# Designing a nanobody against quinol monooxygenase YgiN

The target was quinol monooxygenase YgiN from Novosphingobium.

Target sequence: MQITAIVRLEVKPESMDAISATMREAIDVASAKPDCAMIDVTLAANDDPVMYLYEKWSSQDALDAHVASDFMQDLLGKLPGWLTAPPQVTIARTLQNEPVEG

Starting nanobody, numbered sequentially like the target: QVQLVESGGGVVQPGRSLRLSCAASGSIRDIDTAGWYRQAPGKQRELVASIGISNGPANYADSVKGRFTISRDNSKNTMYLQMNSLKPEDTAVYYCYAIKIIPSRGGGWDVYWYWGQGTQVTVSS

Predicted structure:
């Protein structure tokens, strides 16, 4: 079952450049995996130092495997130095907009 | 809740070794990553070493690679930082940290950070 991960990151203003560079790498790493249908990393529309990630994965198992990867484990270890609070993560499933196809 | 208690800091001469310990109390089975940060006077807090509890390899800052080793003993709920060949530039307050990710009932994740109070390491003649 396809899932969406919606992530909100409250970034220390002085760390915005460092976390942005790492997030560009995160986009490349995630989007290279067949199980990642989409990843979008965005900034708050105002000047607040907040990032929003929107990721679609083929399954919970696929997302779990990505988080367990060396890249993500290294990234997780860096977040406390860049963020003012832990990430807020919501997992959602796609609302069906059509009946089941044959 | 998880509480982290550091020990092993102190004052040592350059070239000597120290071993920091971080004992965790409470339930730690859902901790995804843990490690050490340090903060020198006038500097930003920086990652020193991290280790994934479930299956990740250890990662190190370039400045400590080859000199410091992070390890864990899950039977004792304790993490260690072995610091060899200490230099004056290693002088800092060292903080143990842990990140716990718990599946929530609503299908999301609850992410928690835990920090120790810090232990001072001073490397000087």
């Amino acid at each position: 079952m396809q899932i969406t991960a919606i992530v909100r990151l409250e970034v220390k203003p002085e760390s915005m450049d460092a976390i942005s560079a790492t997030m560009r790498e995160a986009i490349d790493v995630a989007s290279a995996k067949p199980d990642c249908a989409m990843i979008d990393v965005t900034l708050a529309a105002n000047d607040d130092p907040v990032m929003y990630l929107y990721e679609k994965w083929s399954s919970q198992d696929a997302l779990d495997a990505h988080v367990a990867s060396d890249f993500m484990q290294d990234l997780l270890g860096k977040l406390p130095g860049w963020l003012t609070a832990p990430p807020q993560v919501t997992i959602a499933r796609t609302l069906q907009n059509e009946p089941v196809e044959g | 809740q998880v509480q982290l208690v550091e020990s092993g800091g102190g004052v040592v001469q350059p070239g000597r070794s120290l071993r920091l310990s971080c004992a965790a109390s409470g339930s730690i089975r859902d901790i995804d990553t843990a490690g050490w940060y340090r903060q020198a006077p006038g500097k930003q807090r920086e990652l020193v070493a991290s280790i994934g509890i479930s299956n990740g390899p250890a990662n190190y800052a370039d400045s400590v690679k080859g000199r410091f080793t992070i390890s864990r003993d899950n039977s004792k709920n304790t993490m260690y930082l072995q610091m060899n060949s200490l230099k004056p530039e290693d002088t800092a307050v060292y903080y143990c940290y842990a990140i716990k990710i718990i599946p929530s009932r609503g299908g999301g994740w609850d992410v928690y950070w835990y920090w120790g109070q810090g232990t001072q390491v001073t490397v000087s003649s």

All structures and outcomes here came from computation, and no affinity was measured.

## The helical face

Round 1 introduced D32N/P103R. In the binder's CDR1, D32 only grazed target Q73, while P103 in CDR3 made no lasting contact. Here the pair raised predicted binding and became the running best. N32 formed a hydrogen bond with target Q73, and R103 a salt bridge with target D64. Either pairing could have helped, since an amide suits a glutamine partner and arginine complements aspartate.

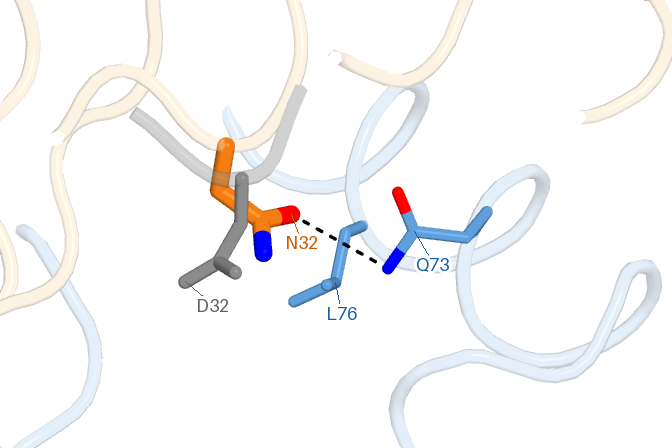
D32N near target Q73 and L76, with the old side chain gray, the new one orange and target residues blue. Only one of the repeated predictions is pictured each time, with dashes for its possible hydrogen bonds; the discussion ignores those that don't recur across predictions.

Round 2 tested S50R in CDR2, where the serine brushed target G77. In this variant, predicted recognition of the target about equalled that of the running best, so serine stayed. R50 formed a salt bridge with target D74, but the cost of shedding water and immobilizing a long side chain may have offset it.

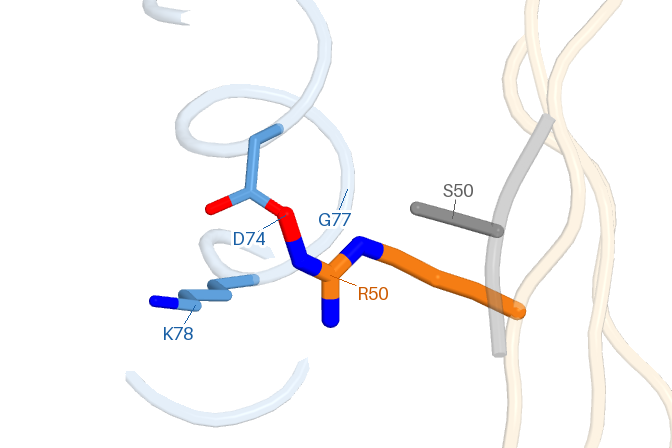
S50R with target D74, G77 and K78.

Round 3 tried Y97W at the base of CDR3. The tyrosine lay against target G77 and P80 and hydrogen-bonded to the G77 backbone. With Y97W, the modelled binder appeared to bind about as tightly, and tyrosine was retained. Tryptophan covered the same residues without the hydrogen bond, suggesting that the bond was dispensable.

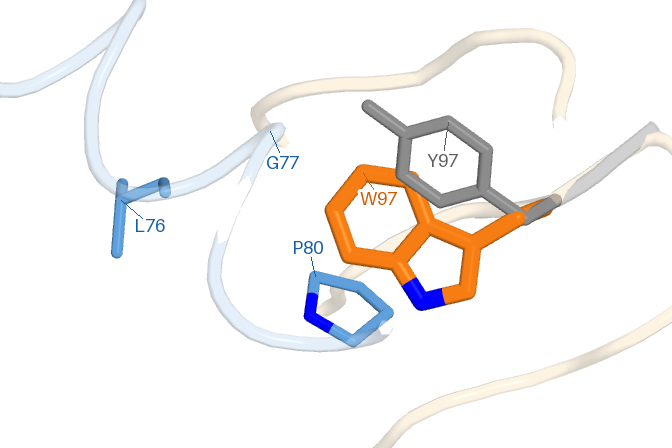
Y97W with target L76, G77 and P80.

Round 4 combined N32L/S50A/P57V/R103W. N32 had hydrogen-bonded to target Q73, S50 had skimmed G77, P57 in CDR2 had rested on D70, and R103 had paired with D64. Together these mutations pushed predicted binding sharply downward and were discarded. The complex could not be modelled reliably, so its contacts were unknown. Replacing both polar partners from round 1 with hydrophobic residues was a plausible cause, though no mutation could be singled out.

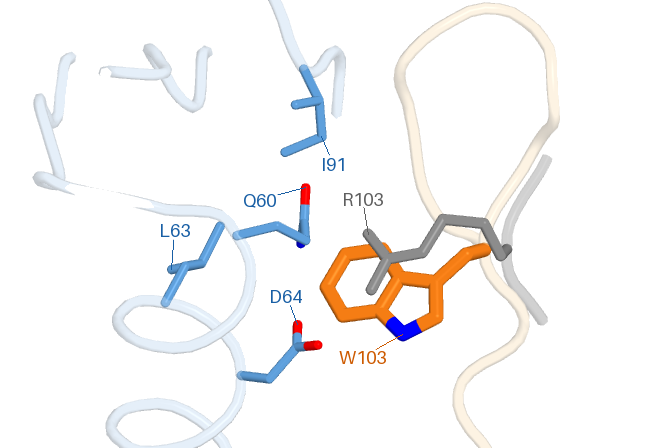
R103W with target Q60, L63, D64 and I91.

## CDR3 and the surface around target P80

Round 5 made I101V, shortening a CDR3 side chain that just reached target L76. For this variant, expected binding was on par with the running best's, which stood. V101 lost that faint contact. Elsewhere, binder N59 gained a hydrogen bond to target D74, and binder W109 lost its backbone pairing with target V89. Position 101 seemed to contribute little directly.

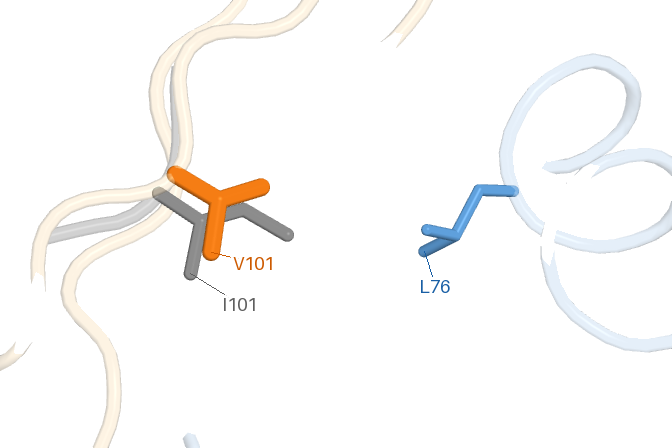
I101V with target L76.

Round 6 brought in N32E/I101T/V111I. N32 had bonded to target Q73, I101 had grazed L76, and V111 in CDR3 had leaned on P86 and P87. The binder ended up with about the same predicted binding, and the set was dropped. E32 and T101 were disengaged, while I111 kept the proline contacts. Binder Y97 and I99 slipped off target P80, and W109 lost its backbone bond. The N32 hydrogen bond therefore appeared nonessential.

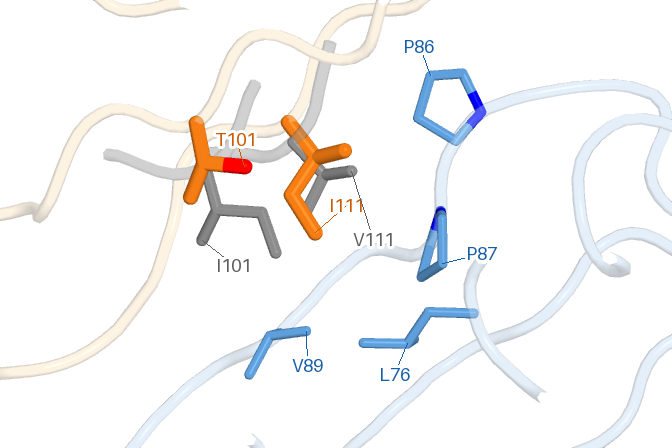
V111I and I101T with target L76, P86, P87 and V89.

Round 7 examined Y97P, replacing the tyrosine that covered target G77 and P80. Here the mutation lowered predicted binding and was rejected. P97 made no persistent contact, binder T33 lost a hydrogen bond to target Q73, and binder L47 left G77. Proline lacks a backbone NH and fits poorly in a strand, so it may have distorted the base of CDR3 and shifted its neighbors.

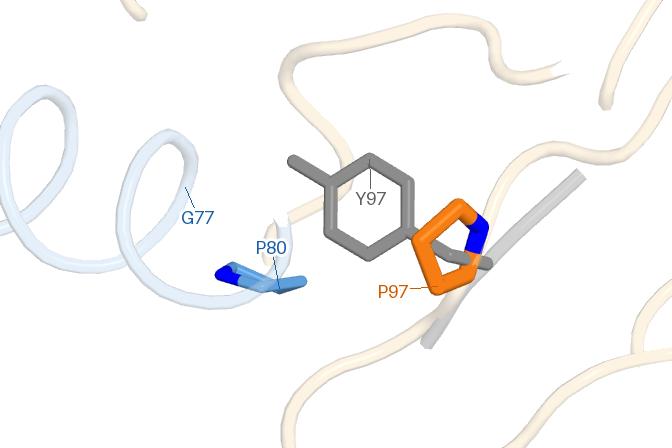
Y97P with target G77 and P80.

Round 8 combined S54A/G108S/V111I/W113A. S54 in CDR2 was clear of the target, G108 in CDR3 skimmed target V89, T90 and I91, and V111 touched P86 and P87. W113, also in CDR3, spread across L79, P80, L83, A85, P86 and P87. In this variant, predicted recognition was far poorer than in the running best, which remained. No dependable binding arrangement emerged. W113A was the leading suspect, because a methyl group cannot cover so broad a nonpolar patch.

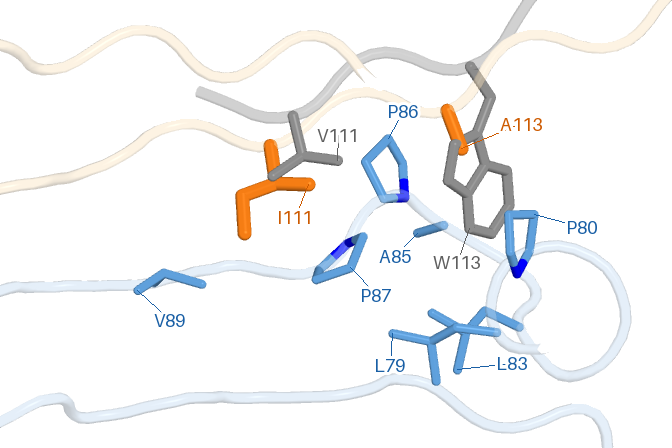
W113A and V111I with target L79, P80, L83, A85, P86, P87 and V89.

Round 9 tested I99V in CDR3, where isoleucine pressed against target L76 and P80. With I99V, the binder was predicted to bind more tightly and became the running best. Valine touched both residues only lightly, but binder I101 settled against L76 and N59 hydrogen-bonded to target D74. The smaller side chain may have let the surrounding surface seat more closely.

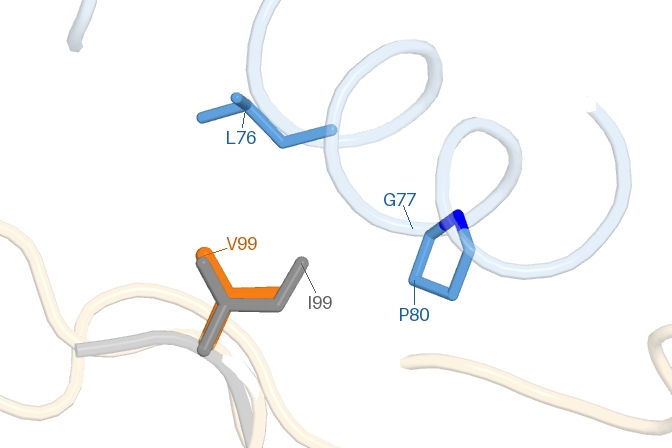
I99V with target L76, G77 and P80.

Round 10 made T33V in CDR1, where threonine hydrogen-bonded to target Q73. The mutation pushed predicted binding upward and was carried forward. Valine, similar in shape but with a methyl in place of the hydroxyl, nestled against target Q73 and L76. Nonpolar contact probably suited this spot better than a hydroxyl that had to give up water to bind.

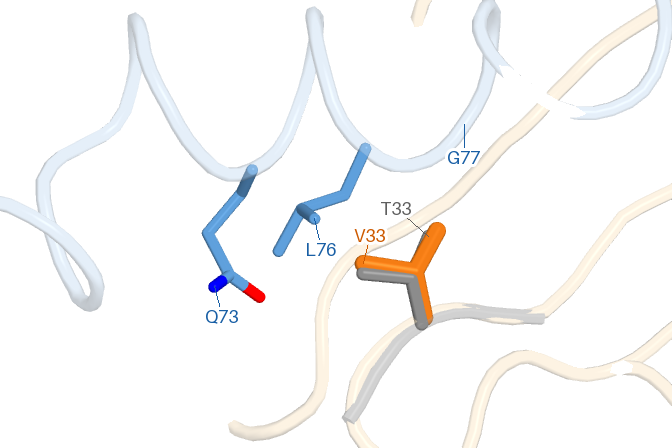
T33V with target Q73, L76 and G77.

Round 11 paired G108S/W113V. G108 lay lightly along target V89 to I91, and W113 covered the patch between L79 and P87. For this variant, expected binding was much weaker than the running best's, and it was discarded. S108 kept the light contacts, but V113 reached only target P80, which binder Y37 no longer covered. Binder G107 gained a backbone bond to target I91, and W109 also met I91. These gains apparently could not replace the aromatic ring, although the effect of G108S was not separated.

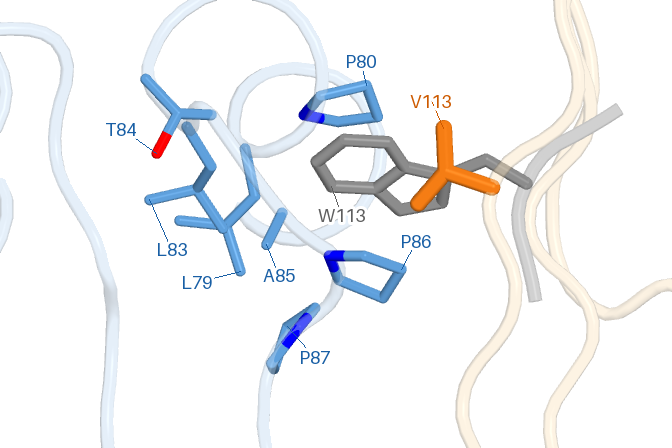
W113V with target L79, P80, L83, T84, A85, P86 and P87.

## The CDR2 and CDR3 contacts along the helices

Round 12 introduced G52R/I53S/V111I. G52 and I53 in CDR2 each brushed target Q73, and V111 sat on P86 and P87. The binder ended up with better predicted binding and became the running best. R52 stretched across target D70, Q73 and D74, forming salt bridges with both aspartates. S53 was disengaged, and I111 retained the proline contacts. Among other shifts, binder V33 moved from target L76 toward G77, and P57 left D70. Filling the space beside the acidic helix was a likely benefit, but was not tested alone.

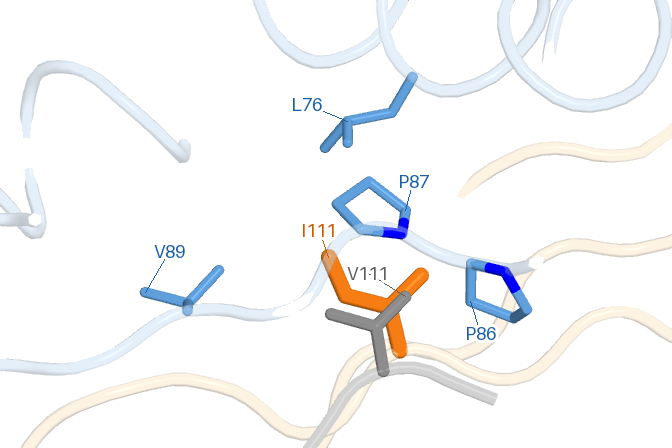
V111I with target L76, P86, P87 and V89.

Round 13 tried Y97N, again replacing the ring over target G77 and P80. Here predicted binding held steady, and tyrosine stayed. N97 touched only P80, which binder V99 now also contacted. Since both tryptophan and asparagine were tolerated, the penalty for proline probably reflected backbone geometry more than the missing ring.

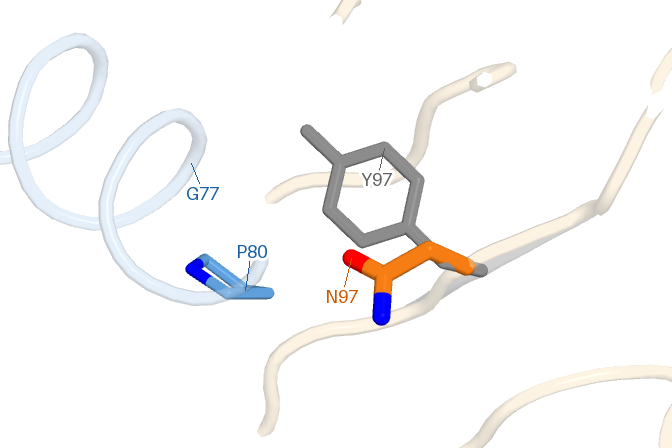
Y97N with target G77 and P80.

Round 14 combined R52I/P57K/W109M/D110E. R52 had bridged target D70 and D74 and touched Q73, while W109 in CDR3 had lain against L63, D64 and V67. P57 and D110 had no regular partners. In this variant, predicted recognition improved, making it the running best. I52 kept contact with D70 and Q73, K57 took over the D70 salt bridge, and binder N55 hydrogen-bonded to D70. M109 fitted against target L63, V67 and V89, while E110 remained free. Relocating the positive charge and placing a flexible nonpolar chain in a hydrophobic patch could both have helped.

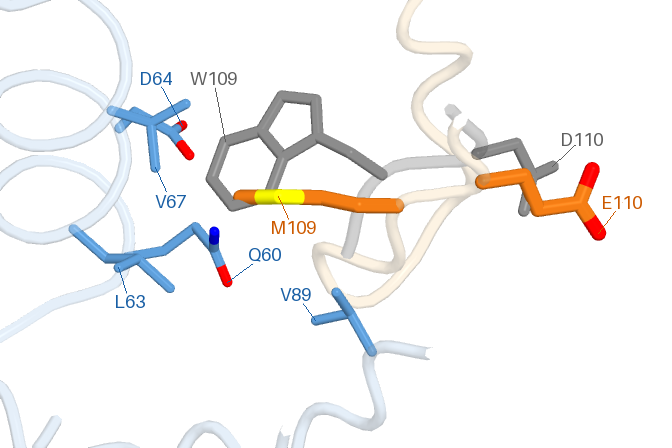
W109M and D110E with target Q60, L63, D64, V67 and V89.

Round 15 tested N59L/I101R. N59 in CDR2 rested on target D74, and I101 grazed V67 and L76. With this pair, the modelled binder appeared to bind less tightly and was set aside. L59 touched target D74 and K78, and R101 met V67, while binder M109 lost L63 and V67. Arginine may have crowded methionine out of its patch, or leucine may have suited its charged neighbors poorly.

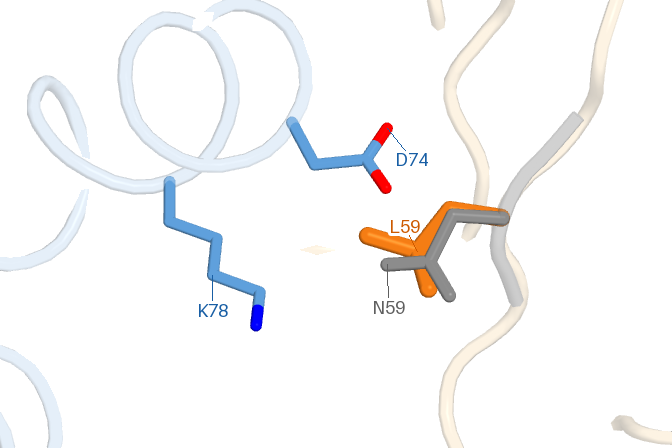
N59L with target D74 and K78.

## The rim and the nonpolar patches

Round 16 made G107Y in CDR3, where glycine passed lightly over target Q60 and I91. The mutation left predicted binding essentially unmoved and was not kept. Tyrosine reached target M1, I3, Q60 and I91, and binder R103 also met Q60, while W113 lost T84. The contacts did not explain why this broader coverage brought no gain.

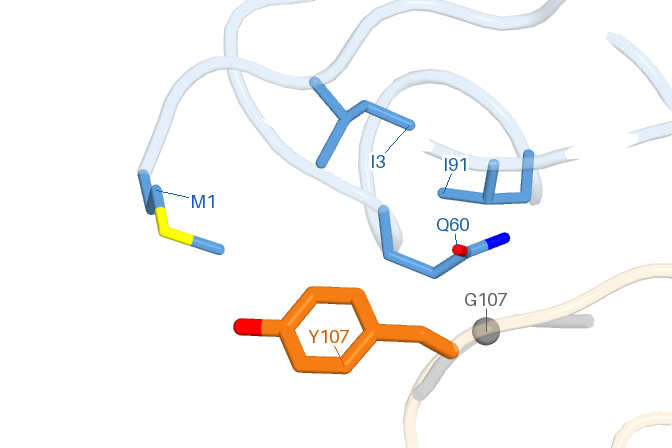
G107Y with target M1, I3, Q60 and I91.

Round 17 tested S54A alone, at a CDR2 position that stood clear of the target. For this variant, expected binding matched the running best's, so serine remained. Alanine likewise found no partner, making it an unlikely cause of the loss in round 8.

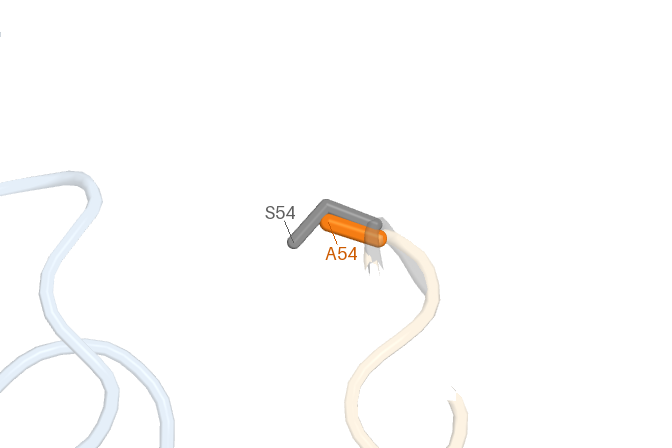
S54A, with no target residue near enough to be drawn.

Round 18 combined G107Y/G108T/W113F. Both glycines skimmed target I91, G107 also brushed Q60, and W113 covered L79, P80 and L83 through P86. The binder ended up with roughly unchanged predicted binding, and the running best stood. Y107 repeated its round 16 contacts, T108 was disengaged, and F113 covered nearly the same patch as tryptophan. Binder M109 lost target V67, and I111 lost P86. Phenylalanine seemed an adequate aromatic substitute. Tolerance of threonine at 108 also pointed to the small residues at 113 as the problem in rounds 8 and 11.

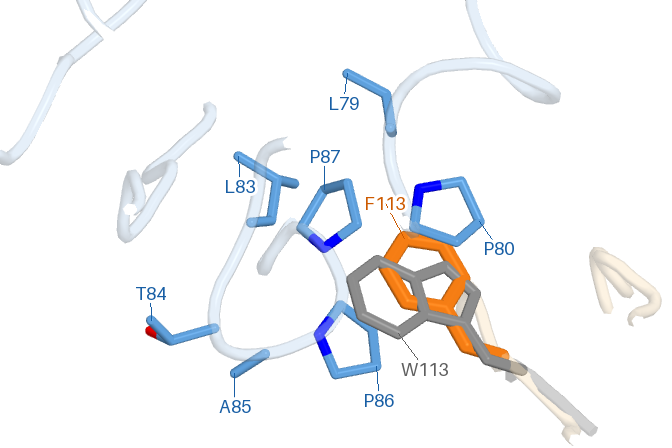
W113F with target L79, P80, L83, T84, A85, P86 and P87.

Round 19 introduced N32F/G106Y/I111L. N32 now only grazed target Q73, G106 in CDR3 brushed Q60 and I91, and I111 lay on P86 and P87. Here predicted binding fell steeply, and the set was rejected. F32 pressed against target V67, Q73 and L76, Y106 found no partner, and L111 kept only P87. Binder V33 lost Q73, and I52 and N55 both lost D70. The bulky F32 may have wedged CDR1 and CDR2 away from the helix, though the other mutations could also have contributed.

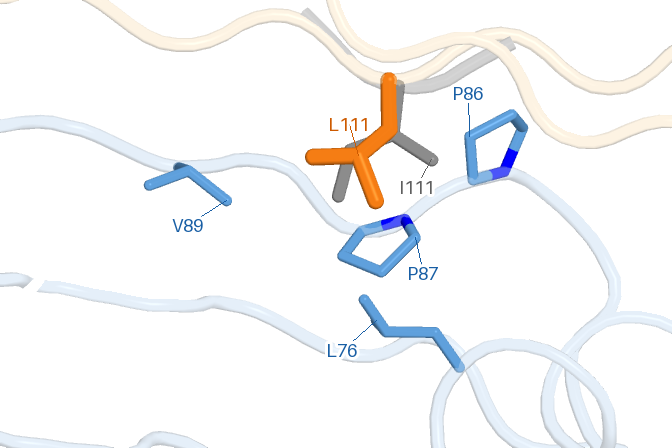
I111L with target L76, P86, P87 and V89.

## The assembled interface

The best design overall came from round 14 and carried D32N/T33V/G52I/I53S/P57K/I99V/P103R/W109M/D110E/V111I. Its interface was modelled with confidence, and its predicted binding was far better than the starting nanobody's.

Final sequence: QVQLVESGGGVVQPGRSLRLSCAASGSIRDINVAGWYRQAPGKQRELVASIISSNGKANYADSVKGRFTISRDNSKNTMYLQMNSLKPEDTAVYYCYAVKIIRSRGGGMEIYWYWGQGTQVTVSS

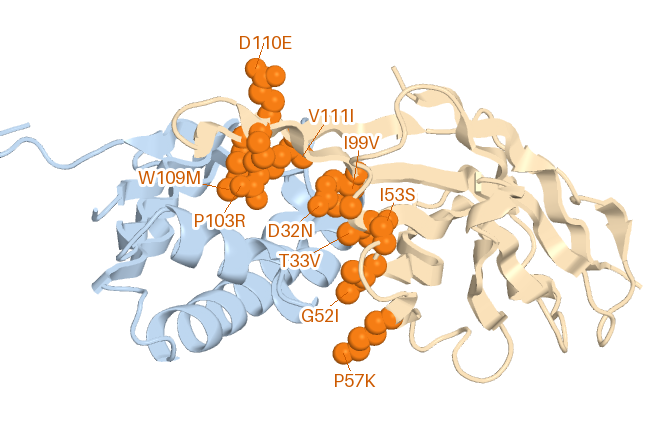
The final complex, with the target pale blue, the binder pale orange and side chains that differ from the start shown as orange spheres.

The predictions favored a large aromatic residue at binder position 113, tryptophan or phenylalanine, over the target patch from L79 to P87. Valine or isoleucine at 111 covered the adjoining prolines, and methionine at 109 suited target L63, V67 and V89. Framework Y37 and W115 flanked target P80, with Y37 hydrogen-bonding to the nearby backbone, although neither was varied.

Near target Q73 and L76, the predictions favored compact nonpolar side chains, and V33 and V99 were the only improvements demonstrated individually. The acidic helical surface was matched by binder R103 at D64 and K57 at D70, supported by I52, N55 and N59. The charged residues arrived with other mutations, so their separate contributions remained uncertain.

The predictions argued against proline at 97 and, from combined mutations, against small residues at 113, bulky hydrophobic residues at 32 and the N59L/I101R pair. An extra salt bridge at 50 or a ring at 107 offered no predicted gain. Overall, they favored keeping the nonpolar patches covered and the acidic residues paired, without crowding neighboring contacts.